The target is a DUF6924 domain-containing protein from Pseudonocardia, or possibly one domain of it.

Target sequence: MEFPATRRCPLVRTASDTGEGPWNELLGIITPAVFDVVTEDLFGDWPVDRVVAFALEDGVAERHPLLFVVDERTLTDHGFPVVAADLRDEPGRTLRIAAIQLWSVGTDVPHGAVEFAAYADQAQLQPDRVFRGFG

Starting nanobody, numbered sequentially along the chain: DVQLVESGGGLVQAGGSLGLSCAASGTDINKFRVGWYRQAPGKQREMVATSFSNGLIDYADSAKGRFTISRDNAKNTVYLQMNSLKPEDTAVYYCNYYDFDDDGDIDAYWGQGTQVTVSS

Computed backbone of the complex, before any changes:
């Protein structure tokens, strides 16, 4: 199995037990997307760490600085906290981002405007460790 | 040809106020996203304020409550009003504009920057 090729940073779904309703609601929040949604159901029930490790092993970092993962917590928790994984600066480092903020990370990090670490450090300061904005 | 020109920078005493503007030409500022960033000597560039076409506005924690991003679509200009300035706000301030290209990729445009110096 190879990690799917995408033109922009990939977003993959691992959540297999959640219905399509929450998934479609998330897609509405993040549209127009600044990343590519992988439609193939290849990573069902994979832990986030396994998906990130596979992406790094399969060379996704050669094309993309970020990987996004939608897991069960994303689709069940308030604010749809999406996982973002750094593939470039600190490979394998992850953070949770509220879906409404995905445009910020998805534009600033690939364009070098703000480092992934700035987002991840801000998320660590929050009680639930989810990034919701710098202020 | 897209051009972004910042103005309004200068020297100001701590506690003072300064209004920055960024005039855009060759594009409409309403297409996707405009923002203000700054870079102080020896530091990495940081976001100050962003405004997306969907109405989302985000401020850096250091700017929240003191700075306000706004735009005037008739003048194709974005503003940053900075109040209660501190010496830590000393930096070159850049405006930035993101838009979708014909292929659906994001293109980034940057101004040349305007210096803000806050004396104690």
């Amino acid at each position: 199995m190879e990690f799917p090729a995408t033109r922009r940073c990939p977003l993959v779904r691992t959540a297999s037990d959640t219905g399509e309703g929450p998934w479609n609601e998330l897609l509405g929040i993040i549209t127009p997307a600044v990343f590519d949604v992988v439609t193939e159901d290849l990573f069902g029930d994979w832990p986030v760490d396994r998906v990130v490790a596979f992406a790094l092993e399969d060379g996704v970092a050669e094309r993309h600085p970020l990987l996004f993962v939608v897991d069960e917590r994303t689709l069940t928790d308030h604010g749809f906290p999406v996982v973002a994984a750094d593939l470039r600066d600190e490979p394998g480092r992850t953070l949770r981002i509220a879906a409404i903020q995905l445009w910020s990370v998805g534009t600033d990090v690939p364009h070098g405007a703000v480092e992934f670490a700035a987002y991840a450090d801000q998320a660590q300061l929050q009680p639930d460790r989810v990034f919701r904005g710098f202020g | 040809d897209v051009q972004l020109v910042e103005s309004g920078g200068g020297l100001v005493q701590a506690g003072g106020s300064l209004g920055l503007s960024c005039a855009a030409s060759g594009t409409d500022i309403n297409k996707f996203r405009v923002g203000w960033y700054r870079q102080a000597p020896g530091k990495q560039r940081e976001m100050v304020a962003t405004s997306f076409s969907n109405g989302l506005i985000d401020y850096a924690d250091s700017a929240k409550g003191r700075f306000t991003i706004s735009r005037d679509n008739a003048k194709n200009t974005v503003y940053l009003q900075m109040n209660s300035l501190k010496p830590e706000d000393t930096a070159v301030y850049y405006c930035n504009y993101y838009d979708f290209d014909d292929d659906g990729d994001i293109d980034a445009y940057w101004g040349q920057g305007t210096q803000v110096t806050v004396s104690s």

Nothing here is measured: every structure and every effect on binding is a model's prediction.

## Mutant 1

We begin by changing the binder's Lys31 to Val and Arg33 to Lys in CDR1, Leu56 to Phe in CDR2, and Ile106 to Glu in CDR3. Arg33 hydrogen-bonds to the target's Thr107 and pairs with its Asp108. Ile106 lies against the target's Val34 and His111, Leu56 grazes its Ile100 and Gln101, and Lys31 has no lasting contact.

For predicted binding, the set is beneficial and becomes our reference, the best design so far. Lys33 keeps both polar links and also packs against Thr107, while Glu106 lets go of Val34. We cannot credit any one mutation.

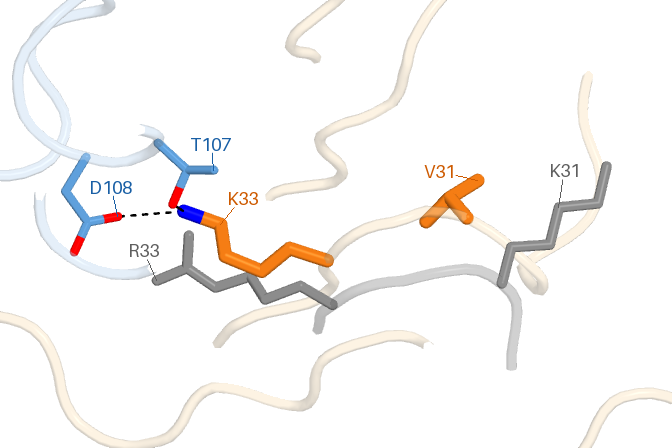
Arg33 to Lys and Lys31 to Val, with the target's Thr107 and Asp108; old side chains are gray, new ones orange and target residues blue. Only one of the repeated predictions is pictured each time, with dashes for its possible hydrogen bonds; the discussion ignores those that don't recur across predictions.

## Mutant 2

Next come Asp28 to Ile, Phe56 to Leu, Asp58 to Glu and Glu106 to Ile. Asp28 has no steady partner, Phe56 and Asp58 skim the target's helix around Gln101, and Glu106 rests on its His111.

In the model, the binder is about as sticky as before, so the reference stays. Ile106 regains the target's Val34, but the binder's Phe32 loses contacts, perhaps offsetting that gain.

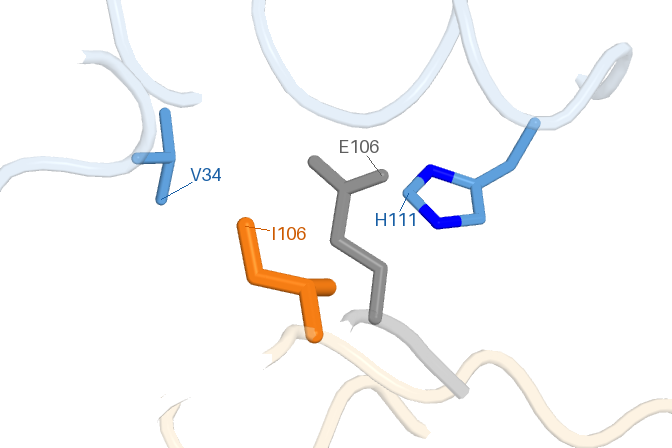
Glu106 to Ile, with the target's Val34 and His111.

## Mutant 3

Now we change only Asp58 to Asn, in CDR2, where the aspartate brushes the target's Gln101 and Ser104.

This leaves a much stronger predicted binder, our new reference. Asn58 hydrogen-bonds to both residues. An amide can donate as well as accept hydrogen bonds and carries no charge to bury, which probably suits this uncharged, polar patch.

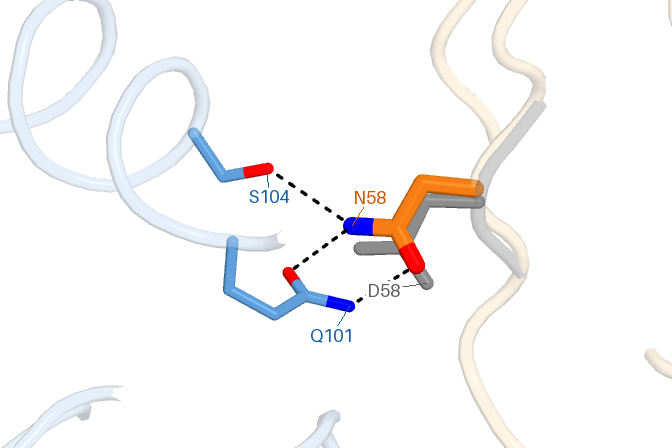
Asp58 to Asn, with the target's Gln101 and Ser104.

## Mutant 4

Here we take Phe56 to Leu and Asn58 to Leu. Phe56 now leans on the target's Ile100, beside Asn58's two hydrogen bonds.

Modeling suggests the binder loses affinity. Leu56 still reaches Ile100, but Leu58 has no polar side-chain group, so the missing bonds are the likelier cause.

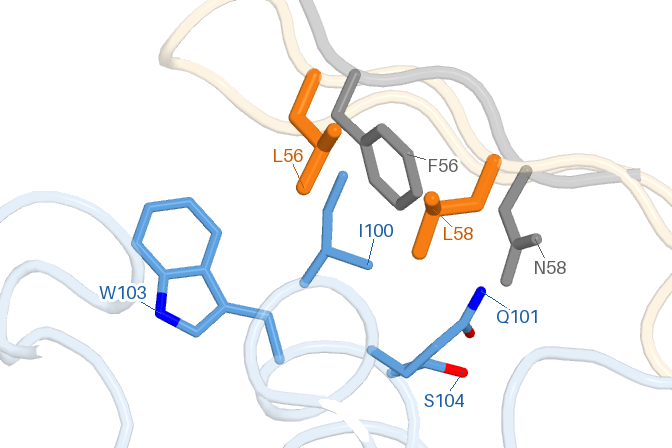
Asn58 to Leu and Phe56 to Leu, with the target's Ile100, Gln101, Trp103 and Ser104.

## Mutant 5

This mutant combines Phe52 to Leu, Asn58 to Arg, Tyr98 to Leu and Phe100 to Glu. Asn58 holds its polar pair, while the three rings cover the target's Trp103, its Thr107 and His111, and its Ala33 and Val34, respectively.

As far as predicted binding goes, this is severely detrimental. The model finds no reliable placement; losing three rings and the amide together may remove too much support.

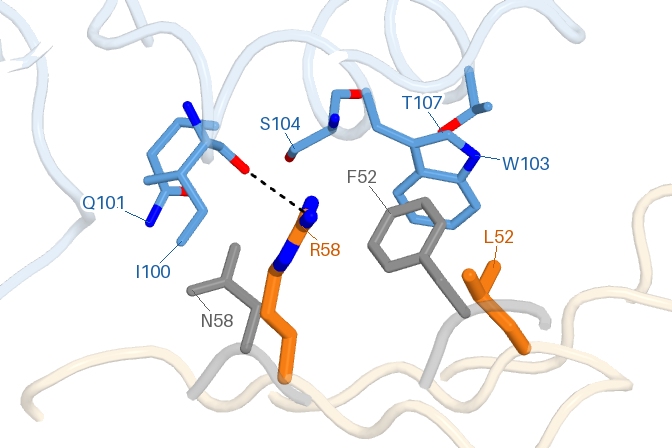
Asn58 to Arg and Phe52 to Leu, with the target's Ile100, Gln101, Trp103, Ser104 and Thr107.

## Mutant 6

We try Lys33 to Arg, Phe56 to Leu, Tyr98 to Phe and Glu106 to Ile. Lys33 engages the target's Thr107 and Asp108, Phe56 its Ile100, Tyr98 its Thr107 and His111, and Glu106 hydrogen-bonds to that histidine.

The binder comes out far less sticky in the model. Arg33 keeps the salt bridge but loses Thr107, Leu56 shifts to the target's Gln101, and Ile106 drops the hydrogen bond. Several small losses may be adding up.

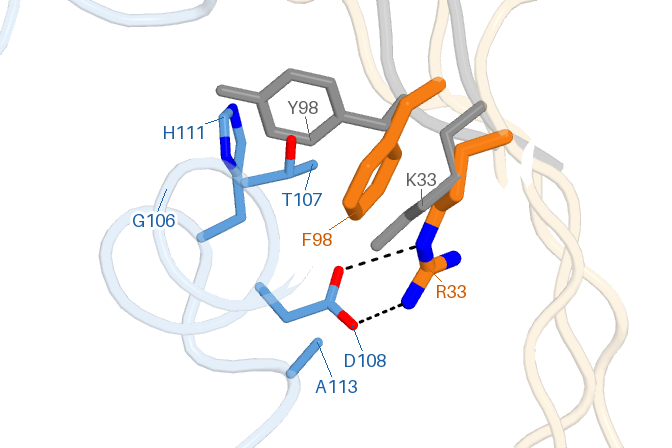
Tyr98 to Phe and Lys33 to Arg, with the target's Gly106, Thr107, Asp108, His111 and Ala113.

## Mutant 7

Consider Phe32 to His alone. This CDR1 ring nestles among the target's Ala33, Val34, Trp103 and Thr107.

We are left with a far weaker predicted binder, which cannot be placed with confidence. A smaller, more polar ring probably fits this largely hydrophobic site poorly.

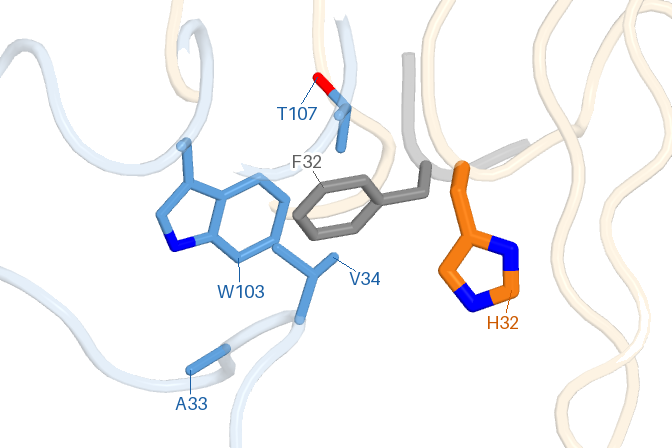
Phe32 to His, with the target's Ala33, Val34, Trp103 and Thr107.

## Mutant 8

Now we pair Asp28 to Ile with Phe100 to Leu. Asp28 makes no stable contact, while Phe100, in CDR3, sits on the target's Ala33 and Val34.

Modeling suggests a gain in affinity, and both mutations enter the reference. Yet Leu100 keeps only Ala33, and Ile28 finds no partner. The contacts do not explain the gain.

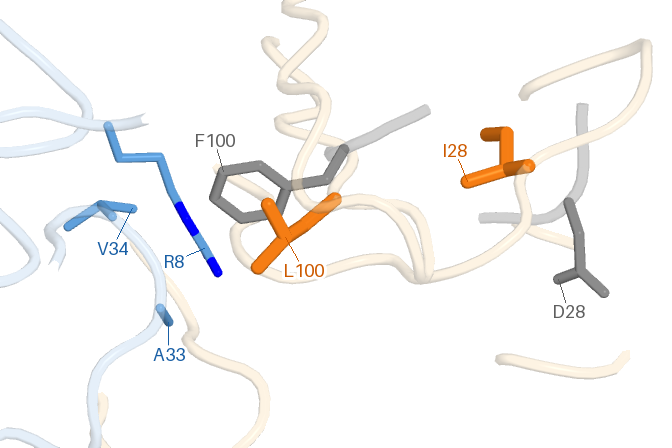
Phe100 to Leu and Asp28 to Ile, with the target's Arg8, Ala33 and Val34.

## Mutant 9

Next are Asn54 to Phe and Asp103 to Thr. Asn54, in CDR2, touches the target's Trp103, and the backbone of the binder's Asp103 bonds to the target's Arg7.

For predicted binding, the pair is highly detrimental, and no dependable complex emerges. The ring might crowd the tryptophan, or threonine might reshape CDR3.

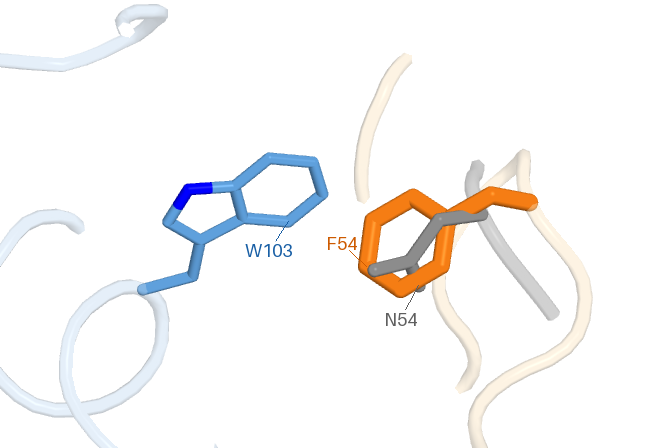
Asn54 to Phe, laid onto the reference's pose, with the target's Trp103.

## Mutant 10

We combine Lys33 to Arg, Phe56 to Leu, Asn58 to His and Glu106 to Ile. The first three residues line the target's helix from Ile100 to Asp108; Glu106 now only grazes the target.

The modeled binder is much less sticky, with no trustworthy position. Three mutations recur from mutant 6, and histidine may also spoil the hydrogen bonds at 58.

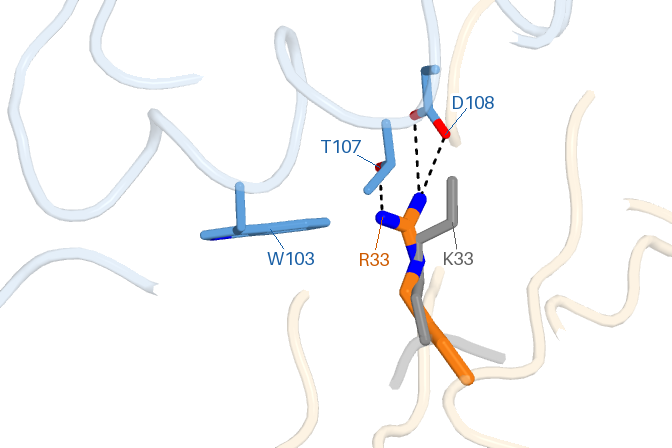
Lys33 to Arg, with the target's Trp103, Thr107 and Asp108.

## Mutant 11

Within CDR3, we take Tyr98 to Phe and Asp105 to Arg. Tyr98 spans the target's Val34, Thr107 and His111, and Asp105 forms a salt bridge with its Arg7.

The result is about an equally good binder by prediction, and the reference stands. Phe98 keeps all three contacts, while Arg105 has no steady partner. Both hydroxyl and salt bridge seem dispensable here.

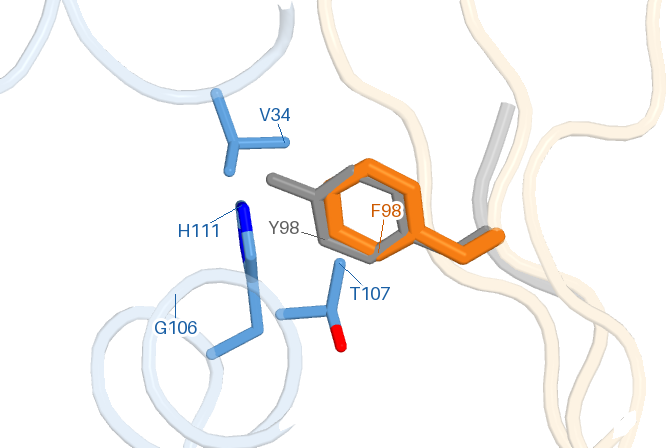
Tyr98 to Phe, with the target's Val34, Gly106, Thr107 and His111.

## Mutant 12

What about Tyr98 to Leu alone, replacing the ring over those same three target residues?

Modeling suggests affinity falls. Leu98 no longer reaches the target's Val34, and the binder's Leu100 slips off the target's Ala33. A broad ring probably fills this space better.

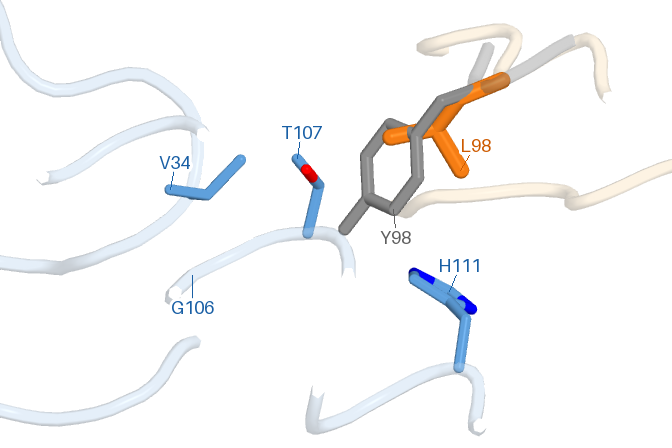
Tyr98 to Leu, with the target's Val34, Gly106, Thr107 and His111.

## Mutant 13

Here we change Phe32 to Tyr and Gly104 to Glu. Phe32 occupies its hydrophobic site, and Gly104 passes lightly by the target's Arg7 and Arg8.

As for predicted binding, this is strongly detrimental. Tyr32 hydrogen-bonds to the target's Trp103 and Pro32 backbone but loses its Ala33. Glu104 pairs with neither arginine, and the binder's Asp105 loses its salt bridge. Either mutation could be responsible.

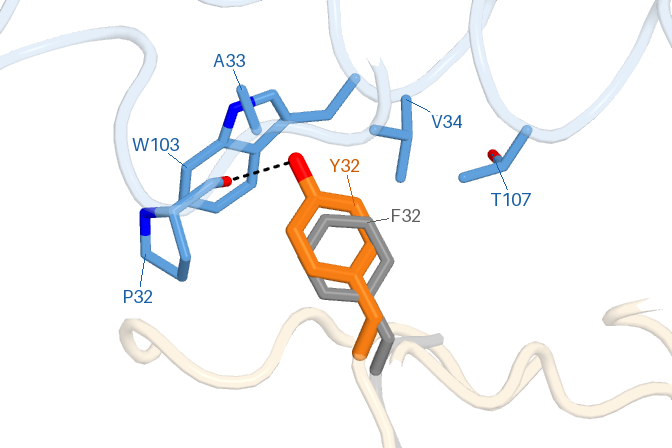
Phe32 to Tyr, with the target's Pro32, Ala33, Val34, Trp103 and Thr107.

## Mutant 14

Now we see Phe32 to Tyr by itself, adding one hydroxyl to the ring beside the target's Trp103 and Thr107.

That renders the binder far less sticky in the model. Tyr32 bonds to the target's Arg8 but leaves Thr107, and the framework's Met47 comes off the target's Phe134, as also happens in mutant 13. Accommodating the hydroxyl may shift the whole binder.

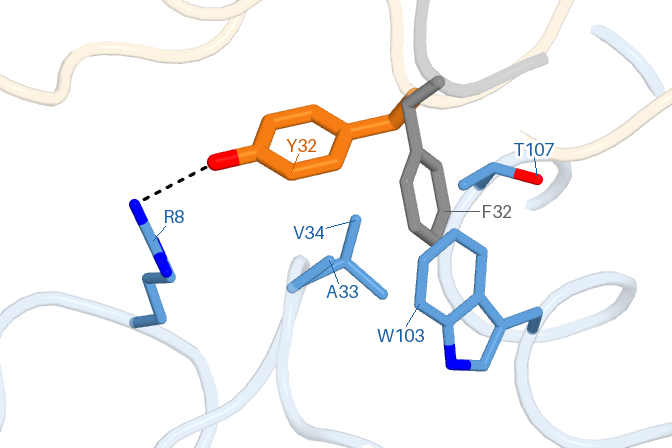
Phe32 to Tyr, with the target's Arg8, Ala33, Val34, Trp103 and Thr107.

## Mutant 15

In CDR3, we make Gly104 to Asn, Asp105 to Trp, Glu106 to Ile and Ala108 to Asp. Gly104 and Glu106 touch the target lightly, Asp105 pairs with its Arg7, and Ala108 meets its His111.

This leaves a much weaker predicted binder. Trp105 lies against Arg7, and Ile106 and the new aspartate against His111. Those contacts explain little, though replacing glycine may strain the loop.

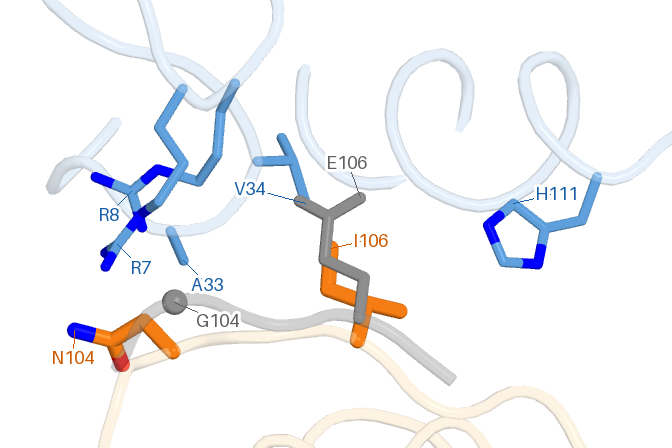
Glu106 to Ile and Gly104 to Asn, with the target's Arg7, Arg8, Ala33, Val34 and His111.

## Mutant 16

We try Phe56 to Leu, Tyr98 to Phe, Leu100 to Phe and Glu106 to Ile. Phe56 contacts the target's Ile100, Tyr98 its Val34, Thr107 and His111, and Leu100 its Ala33; Glu106 is peripheral.

Modeling suggests a loss of affinity. Phe100 covers more of the target, but Phe98 loses Val34, Leu56 leaves Ile100, and the framework's Tyr37 and Arg45 shed contacts. The extra packing may come at the expense of the overall fit.

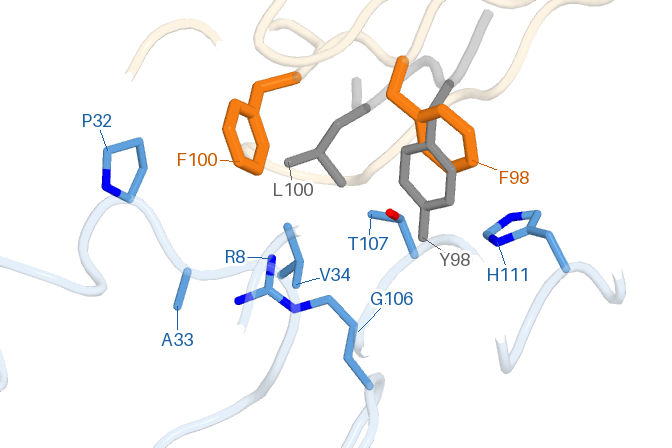
Tyr98 to Phe and Leu100 to Phe, with the target's Arg8, Pro32, Ala33, Val34, Gly106, Thr107 and His111.

## Mutant 17

Here we take Phe56 to Tyr and Tyr98 to Phe. The first ring rests on the target's Ile100, the second on its Val34, Thr107 and His111.

For predicted binding, the pair is roughly neutral, so the reference holds. Both rings keep their packing, which seems to matter more than Tyr56's new hydrogen bond to the target's Gln101.

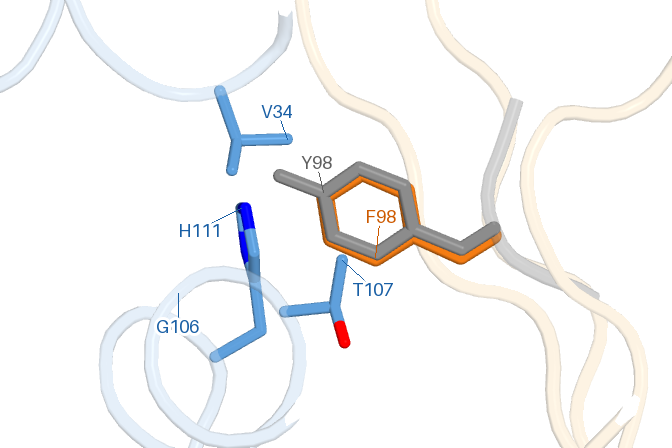
Tyr98 to Phe, with the target's Val34, Gly106, Thr107 and His111.

## What the target wants

The best design is mutant 8, carrying Ile28, Val31, Lys33, Phe56, Asn58, Leu100 and Glu106. It has a confidently modeled interface and is predicted to bind far better than the start.

Final sequence: DVQLVESGGGLVQAGGSLGLSCAASGTIINVFKVGWYRQAPGKQREMVATSFSNGFINYADSAKGRFTISRDNAKNTVYLQMNSLKPEDTAVYYCNYYDLDDDGDEDAYWGQGTQVTVSS

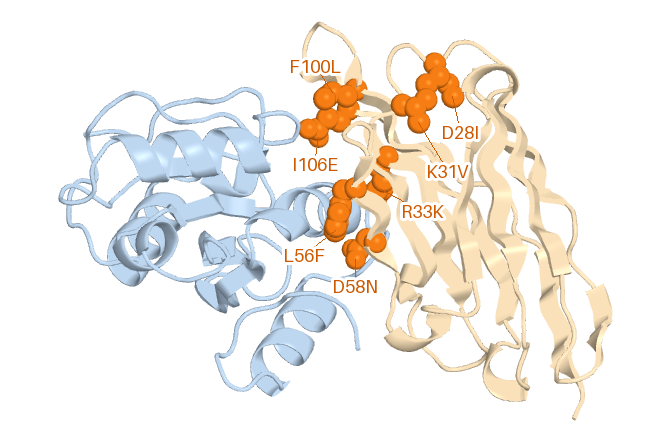
The final complex, with the target pale blue, the binder pale orange, and side chains that differ from the start as orange spheres.

The predictions most clearly favor three features in the binder: phenylalanine at 32 for the hydrophobic site by the target's Trp103, asparagine at 58 for its Gln101 and Ser104, and an aromatic ring at 98 across its Val34, Thr107 and His111.

With less certainty, because they change only in groups, the predictions favor Lys33 facing the target's Asp108, a ring at 56 on its Ile100, and Leu100 on its Ala33. The binder's Phe52 and Asn54 also flank the target's Trp103, and framework residues Tyr37, Arg45, Met47, Asp61 and Trp110 complete the interface, though none is tested alone.

The models argue against a polar ring at 32, an acid or leucine at 58, and leucine at 98, and more tentatively against replacing Gly104. An added hydrogen bond is not expected to help if it costs the packing around it.